User: The target is a GerMN domain-containing protein from Sphaerisporangium.

Target sequence: MTTRAAALAAVLATVAACGVDPSDIADAGSAPVISARAASANVYLLSDGRLTSRTVPTASDGAQDVLAALFQVGQRPQREATALGGFRLEQTVLGRYGVERGVRNDPENPVGLRLHVIVYGPGRLPRTALAQITCTARLSEEIWAVKITQTTSKGPLAMGEHTCSEYHDLAAPGVNLPP

Starting binder: MTKEEIIEKLREIAKEYKEEGYNVLIIYFEDEDGDPGVLLLVRKNGEVKTKPLDEETVKELSKFKDDEDFIESHL

Here is the predicted structure of the unmutated complex.
Amino acid sequence: MTTRAAALAAVLATVAACGVDPSDIADAGSAPVISARAASANVYLLSDGRLTSRTVPTASDGAQDVLAALFQVGQRPQREATALGGFRLEQTVLGRYGVERGVRNDPENPVGLRLHVIVYGPGRLPRTALAQITCTARLSEEIWAVKITQTTSKGPLAMGEHTCSEYHDLAAPGVNLPP
Amino acid sequence: MTKEEIIEKLREIAKEYKEEGYNVLIIYFEDEDGDPGVLLLVRKNGEVKTKPLDEETVKELSKFKDDEDFIESHL
């Protein structure tokens, strides 16, 4: 009976539960304080098939961590729904967007970023899933476009490059979606 | 290198992983400074790893960066 051996392994799990839980005024100079005060970010979930914002905890405000939180929230019961159930975030790659290749960043001519999102899962990502990923990533003003590739057991599927403006028809009442 | 020579090199790299049971994705990108990079994403049994390609291969592939059909091709 595996849960009976897991009860003994739960002694090892108490080691994780005994982790330091520093106060809100943690001393950043003495040790990393990354535990219960992780960053938070907005993600888009679905309410009656429309995009609505929800604030969730994240490991950082970086795009990969924000998208990981979006996928993680979809794995748990909540009031809002998600089209990302059965899919996993595998990787993100951040690159530049909209300039000639090989040109260094010029502060007089700032450039946006392209986020390439690799998602694993069976079947084709539905439009609402693409909207959740794209619009969530686009909340970062630096990310001007989102490229999505889906991997499957049979190989990759290109899902295109998107902006959130493509999904403005999906906004819930009173929700302003990024471009 | 020619496009054919680059494709063959990429196929050889992917073949070694595929023979060991990995699914392989090759991702071309330019970083925030505009420098080219290529990542090899390999996946086996739910484990995913990324490995950068050598600088010479990246440099040769970047010569065709404006040929989107070539850059987006899969092995």
């Amino acid at each position: 009976m595996t849960t009976r051996a897991a009860a003994l392994a739960a002694v090892l799990a108490t080691v994780a539960a005994c982790g330091v839980d520093p106060s809100d005024i943690a001393d950043a100079g003495s040790a990393p304080v990354i535990s219960a005060r992780a960053a938070s970010a907005n993600v888009y979930l679905l309410s009656d098939g429309r995009l609505t914002s929800r604030t969730v905890p994240t490991a950082s405000d970086g795009a990969q961590d924000v998208l990981a939180a979006l996928f993680q929230v979809g794995q748990r019961p909540q009031r809002e729904a998600t089209a990302l159930g059965g899919f996993r975030l595998e990787q993100t790659v951040l690159g530049r967007y909209g300039v000639e290749r090989g040109v260094r960043n010029d502060p007089e001519n700032p450039v946006g970023l392209r986020l390439h999102v690799i998602v694993y899962g069976p079947g084709r990502l539905p439009r609402t899933a693409l909207a959740q990923i794209t619009c969530t990533a686009r909340l970062s003003e630096e990310i001007w476009a989102v490229k999505i590739t889906q991997t499957t057991s049979k190989g990759p599927l290109a899902m295109g490059e998107h902006t959130c403006s493509e999904y403005h028809d999906l906004a819930a009442p009173g929700v302003n979606l990024p471009p | 290198m020619t496009k054919e020579e680059i494709i063959e090199k990429l196929r050889e790299i992917a073949k070694e992983y595929k023979e060991e049971g990995y699914n392989v994705l090759i991702i071309y990108f330019e970083d925030e400074d505009g420098d080219p990079g290529v990542l090899l994403l390999v996946r086996k049994n739910g484990e995913v790893k990324t490995k950068p390609l050598d600088e010479e291969t990246v440099k040769e592939l970047s010569k065709f960066k404006d040929d989107e059909d070539f850059i987006e091709s899969h092995l």

Reply: Every structure and outcome here comes from a model's prediction of the interface, with nothing measured in a lab.

User: What does D31N+R43F do to the binder in the first round?

Reply: It is predicted to improve binding and becomes the working design. Binder Arg43 has a salt bridge to target Glu90 and a hydrogen bond to Tyr120, but sits near the target's positive Arg88. Phe43 instead rests on target Thr151, Gly155 and Pro156. The pose shifts, and binder Asn23 gains a hydrogen bond to the backbone of target Ser153. Binder residue 31 only grazes the target either way, so Phe43 is the likelier cause, though it is not tested alone.

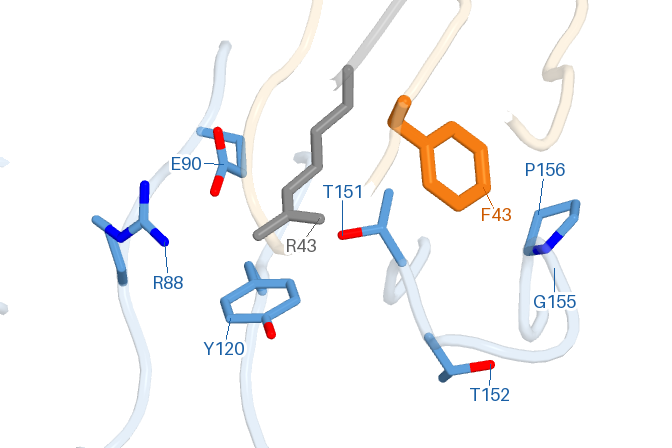
R43F near target Arg88, Glu90, Tyr120, Thr151 and Pro156, with the old side chain gray, the new one orange and target residues blue. Only one of the repeated predictions is pictured each time, with dashes for its possible hydrogen bonds; the text goes by what most predictions agree on, which may be fewer bonds.

User: What about I7L?

Reply: Predicted affinity is essentially unchanged, so Ile7 stays. Neither side chain at this position in the binder's first helix makes lasting contact with the target.

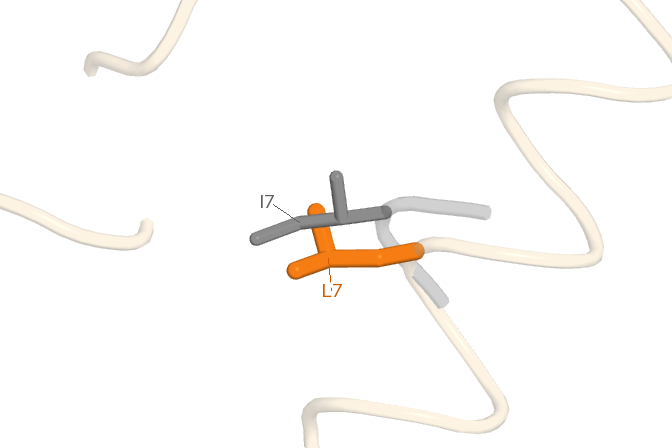
I7L, with no target residue near enough to show.

User: And N23W?

Reply: It is predicted to bind worse and is dropped. On the binder's first strand, Trp23 lies against target Lys154, Gly155 and Pro156 but gives up the hydrogen bond to Ser153. The pose shifts, and binder Glu30 loses its backbone hydrogen bond with target Arg96. The added bulk apparently cannot repay those bonds.

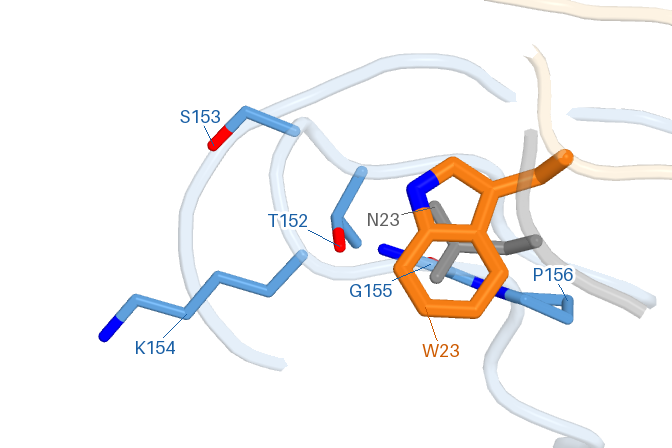
N23W beside the target stretch from Thr152 to Pro156.

User: How does E32I fare?

Reply: It is predicted to be tolerated, with no real gain, and is not kept. In a binder loop, Glu32 only brushes target Arg96, whereas Ile32 meets target Leu94 and Leu113. That hydrophobic contact seems insufficient by itself.

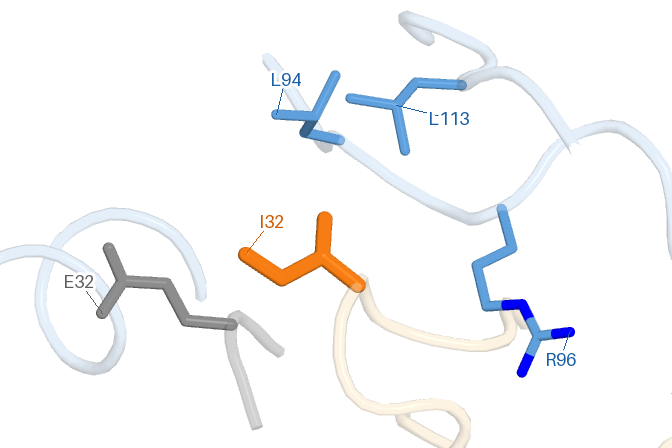
E32I near target Leu94, Arg96 and Leu113, with the old binder overlaid on the new pose.

User: What happens with E30L?

Reply: Predicted affinity increases, and Leu30 joins the working design. This first-strand position keeps its backbone-to-backbone hydrogen bond with target Arg96, while the glutamate's packing against that residue goes. No new contact explains the gain.

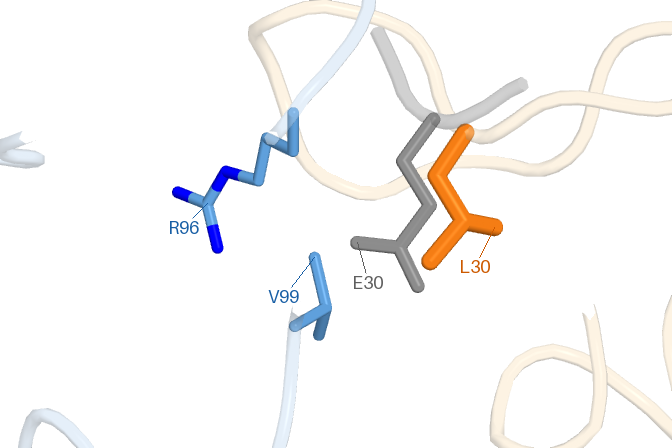
E30L beside target Arg96 and Val99.

User: What does L25Q+E32R do?

Reply: It scores far below the working design and is discarded. On the binder's first strand, Leu25 touches target Ile118, Thr149 and Pro156, and Gln25 loses Ile118. Binder Arg32 stays against target Leu113 and trades a backbone hydrogen bond to Arg96 for a salt bridge with Glu142. A polar amide probably suits the largely hydrophobic patch poorly, but either mutation could be responsible.

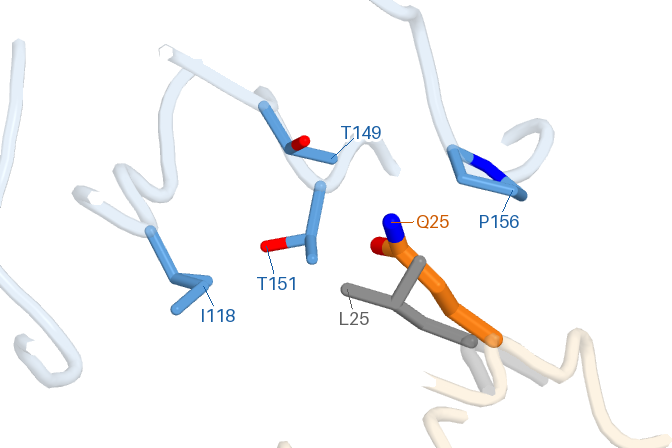
L25Q among target Ile118, Thr149, Thr151 and Pro156.

User: And G34S?

Reply: It is predicted to be severely damaging, so Gly34 stays. This glycine on the binder's second strand hardly reaches target Arg96, and the serine variant cannot be placed reliably on the target. The contacts do not explain this, though the fold may need glycine's small size or backbone freedom.

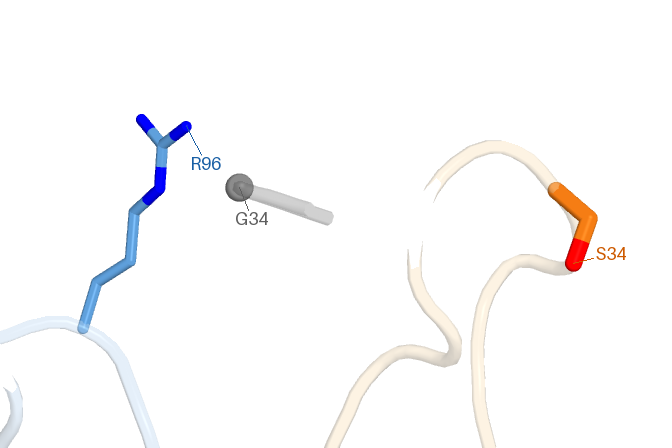
G34S near target Arg96, with the variant overlaid on the earlier pose.

User: How about F43M+E72L?

Reply: Predicted affinity decreases sharply, and neither is kept. Binder Met43 holds target Thr151 but loses Gly155 and Pro156, which a flat ring may cover better. In the binder's third helix, Leu72 cannot make the salt bridge that Glu72 has with target Lys147. Binder Glu32 also loses its backbone hydrogen bond to target Arg96. This round cannot separate those losses.

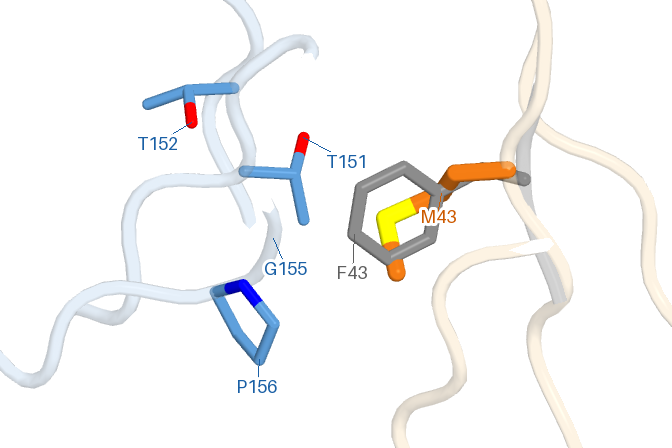
F43M against target Thr151, Thr152, Gly155 and Pro156.

User: What comes of V24M+L41H?

Reply: The pair is predicted to bind far worse, with no dependable pose, and is rejected. Beforehand, binder Val24 only skims target Pro156, and binder Leu41 has no consistent contact. Both lie in strands, so the mutations may disturb the binder's own sheet.

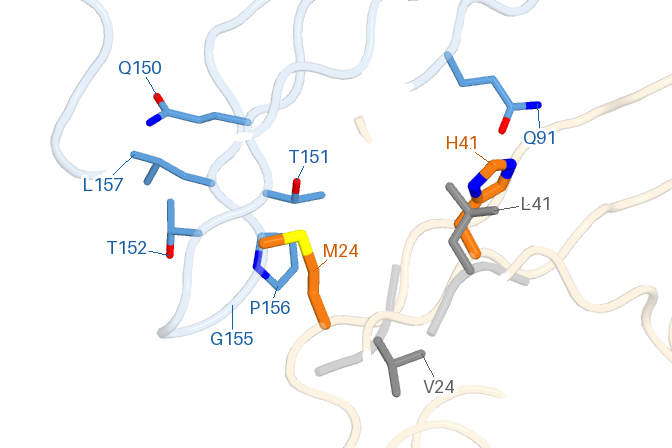
V24M+L41H overlaid on the earlier pose, near target Gln91, Thr151 and Pro156.

User: And L39K+E72M?

Reply: This is predicted to impair binding greatly, so the working design stands. Binder Leu39, on the second strand, lightly touches target Gln91 and Val93, while binder Glu72 pairs with target Lys147. The variant's placement is too uncertain to read. A charge near the hydrophobic valine, loss of the salt bridge, or both could be the cause.

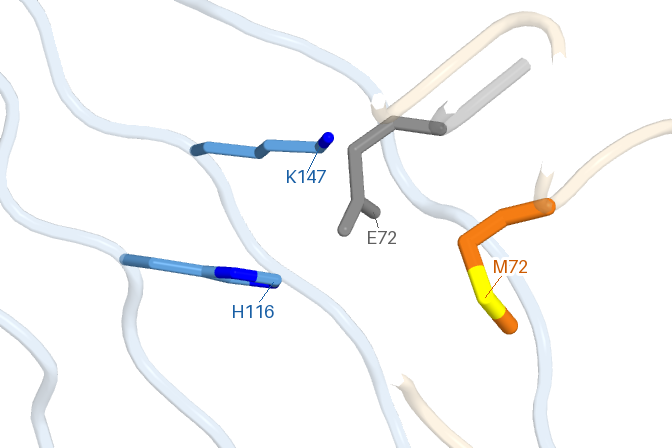
E72M overlaid on the earlier pose, near target His116 and Lys147.

User: What about I27N+E32L?

Reply: It scores far below the working design, yields no trustworthy pose and is set aside. Binder Ile27, on the first strand, sits against target Val93, His116 and Ile118, while binder Glu32 contacts target Arg96 and Leu113. Burying a polar asparagine there is plausibly costly, although the mutation is not isolated.

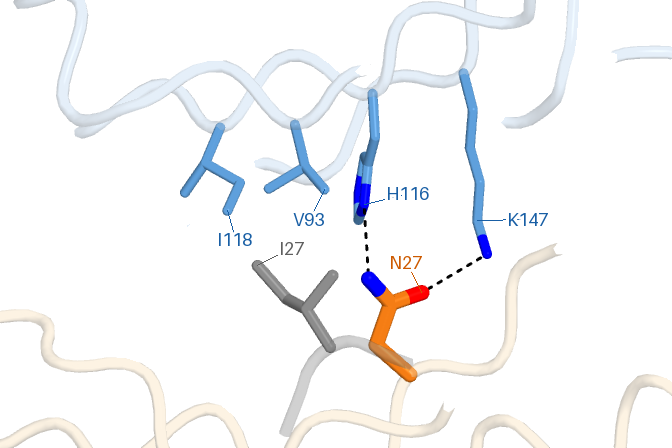
I27N among target Val93, His116, Ile118 and Lys147.

User: What does Y28F+D54P do?

Reply: It is predicted to be advantageous, and both mutations carry forward. Neither binder position, 28 in the first strand or 54 in a loop, contacts the target steadily before or after. Any benefit is presumably indirect, perhaps through internal packing or a stiffer loop.

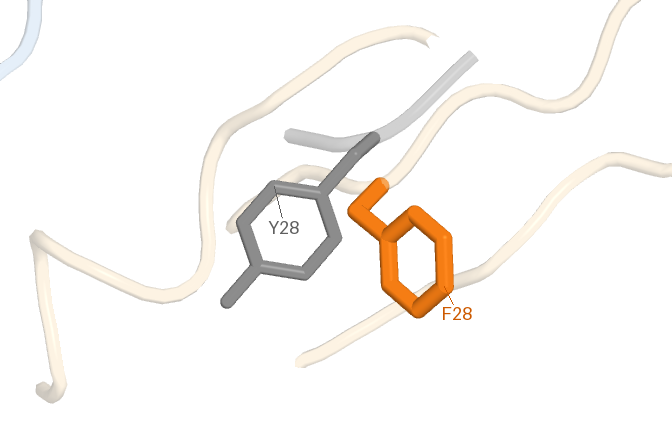
Y28F, with no target residue within drawing range.

User: How does E32L+D33E fare?

Reply: The binder is predicted to bind better, and both enter the working design. Its loop residue 32 moves from target Leu113 to Leu94, while its residue 33 still only grazes target Arg96. Farther off, the backbone of binder Leu75 gains a hydrogen bond to target Lys147, and binder Glu68 settles against target Gly98, albeit near the like-charged Glu100. Since E32I alone makes no difference, hydrophobicity at 32 may not be the whole explanation. Leu32's presence here also points to Asn27 as the trouble in the earlier pair.

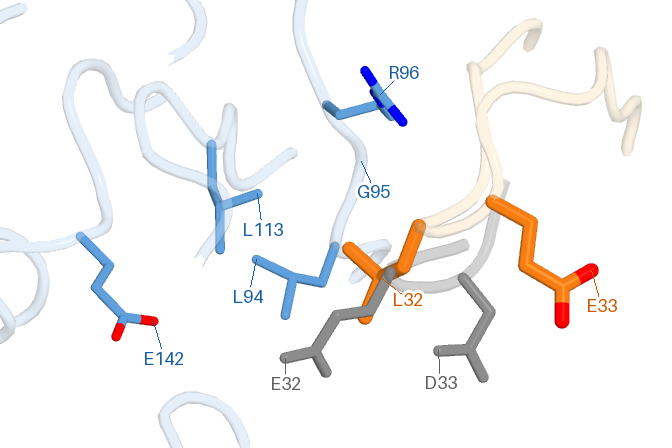
E32L+D33E near target Leu94, Gly95, Arg96, Leu113 and Glu142.

User: And I26V+L30E?

Reply: Predicted affinity decreases, so neither is adopted. Binder residue 26 makes no steady target contact in either form. Binder Glu30 keeps the backbone bond with target Arg96 and replaces leucine's packing on it with a salt bridge. The pose shifts, and binder Glu68 leaves target Gly98 and Val99 for salt bridges with Arg114 and Lys147. More charge pairs need not mean a better interface.

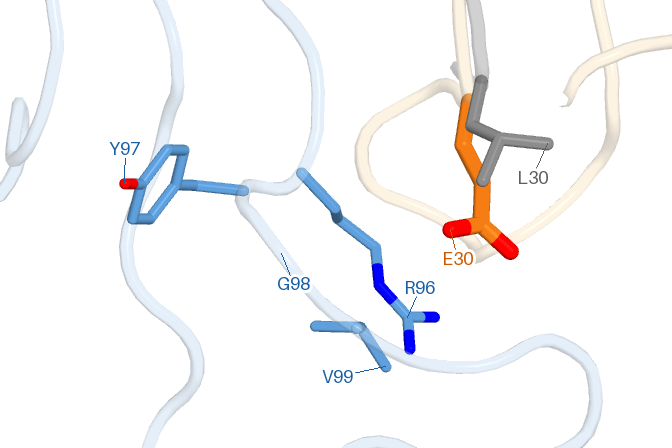
L30E beside target Arg96, Tyr97, Gly98 and Val99.

User: What does L30E do alone?

Reply: It also scores below the working design, so Leu30 stays, and a decline does not require I26V. Binder Glu30 retains both the backbone bond and the packing with target Arg96 and adds a salt bridge. However, binder Glu68 loses target Gly98 and its hydrogen bond to the Val99 backbone, and binder Leu75 loses its bond to target Lys147. Leucine is favored in both directions of the swap, possibly through effects on the surrounding interface.

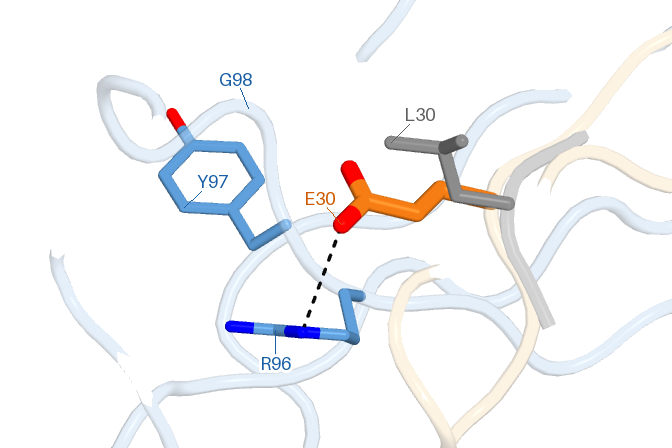
L30E next to target Arg96, Tyr97 and Gly98.

User: Which design is best overall?

Reply: The one carrying Y28F+E30L+D31N+E32L+D33E+R43F+D54P, which is predicted to bind far better than the start.

Its sequence: MTKEEIIEKLREIAKEYKEEGYNVLIIFFLNLEGDPGVLLLVFKNGEVKTKPLPEETVKELSKFKDDEDFIESHL

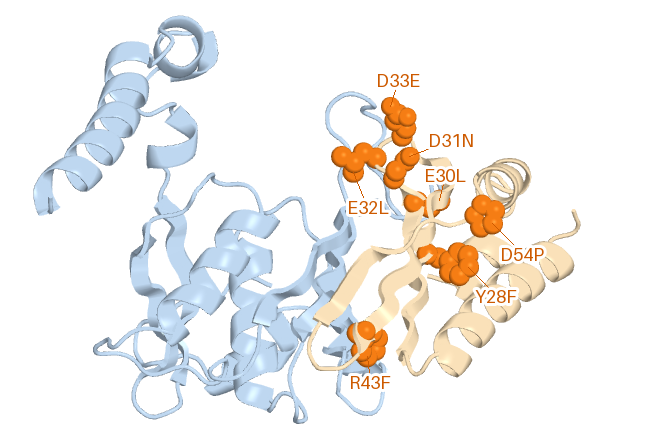
The final complex, with the target pale blue, the binder pale orange and side chains that differ from the start as orange spheres.

User: What does this target want from a binder?

Reply: The predictions favor a hydrophobic sheet face, with binder Leu25, Ile27, Phe29 and Leu41 covering target Val93, His116, Ile118, Thr149 and Pro156. At one end, they favor leucine at binder position 30, whose backbone pairs with target Arg96, and accept Leu32 against target Leu94. At the other, they favor an aromatic ring at binder position 43 over target Thr151, Gly155 and Pro156, with the binder's small, polar Asn23 bonding to target Ser153.

Polar contacts complete the modelled interface. Binder Glu72 now pairs with target Arg101 and Arg114, while binder Glu68 and Leu75 form hydrogen bonds with target Val99 and Lys147, respectively.

In the binder, the predictions disfavor tryptophan at 23, glutamate at 30 and serine in place of Gly34. Less certainly, because the evidence comes from paired mutations, they also argue against polar or charged side chains at 25, 27, 39 and 41, and against giving up Phe43 or Glu72.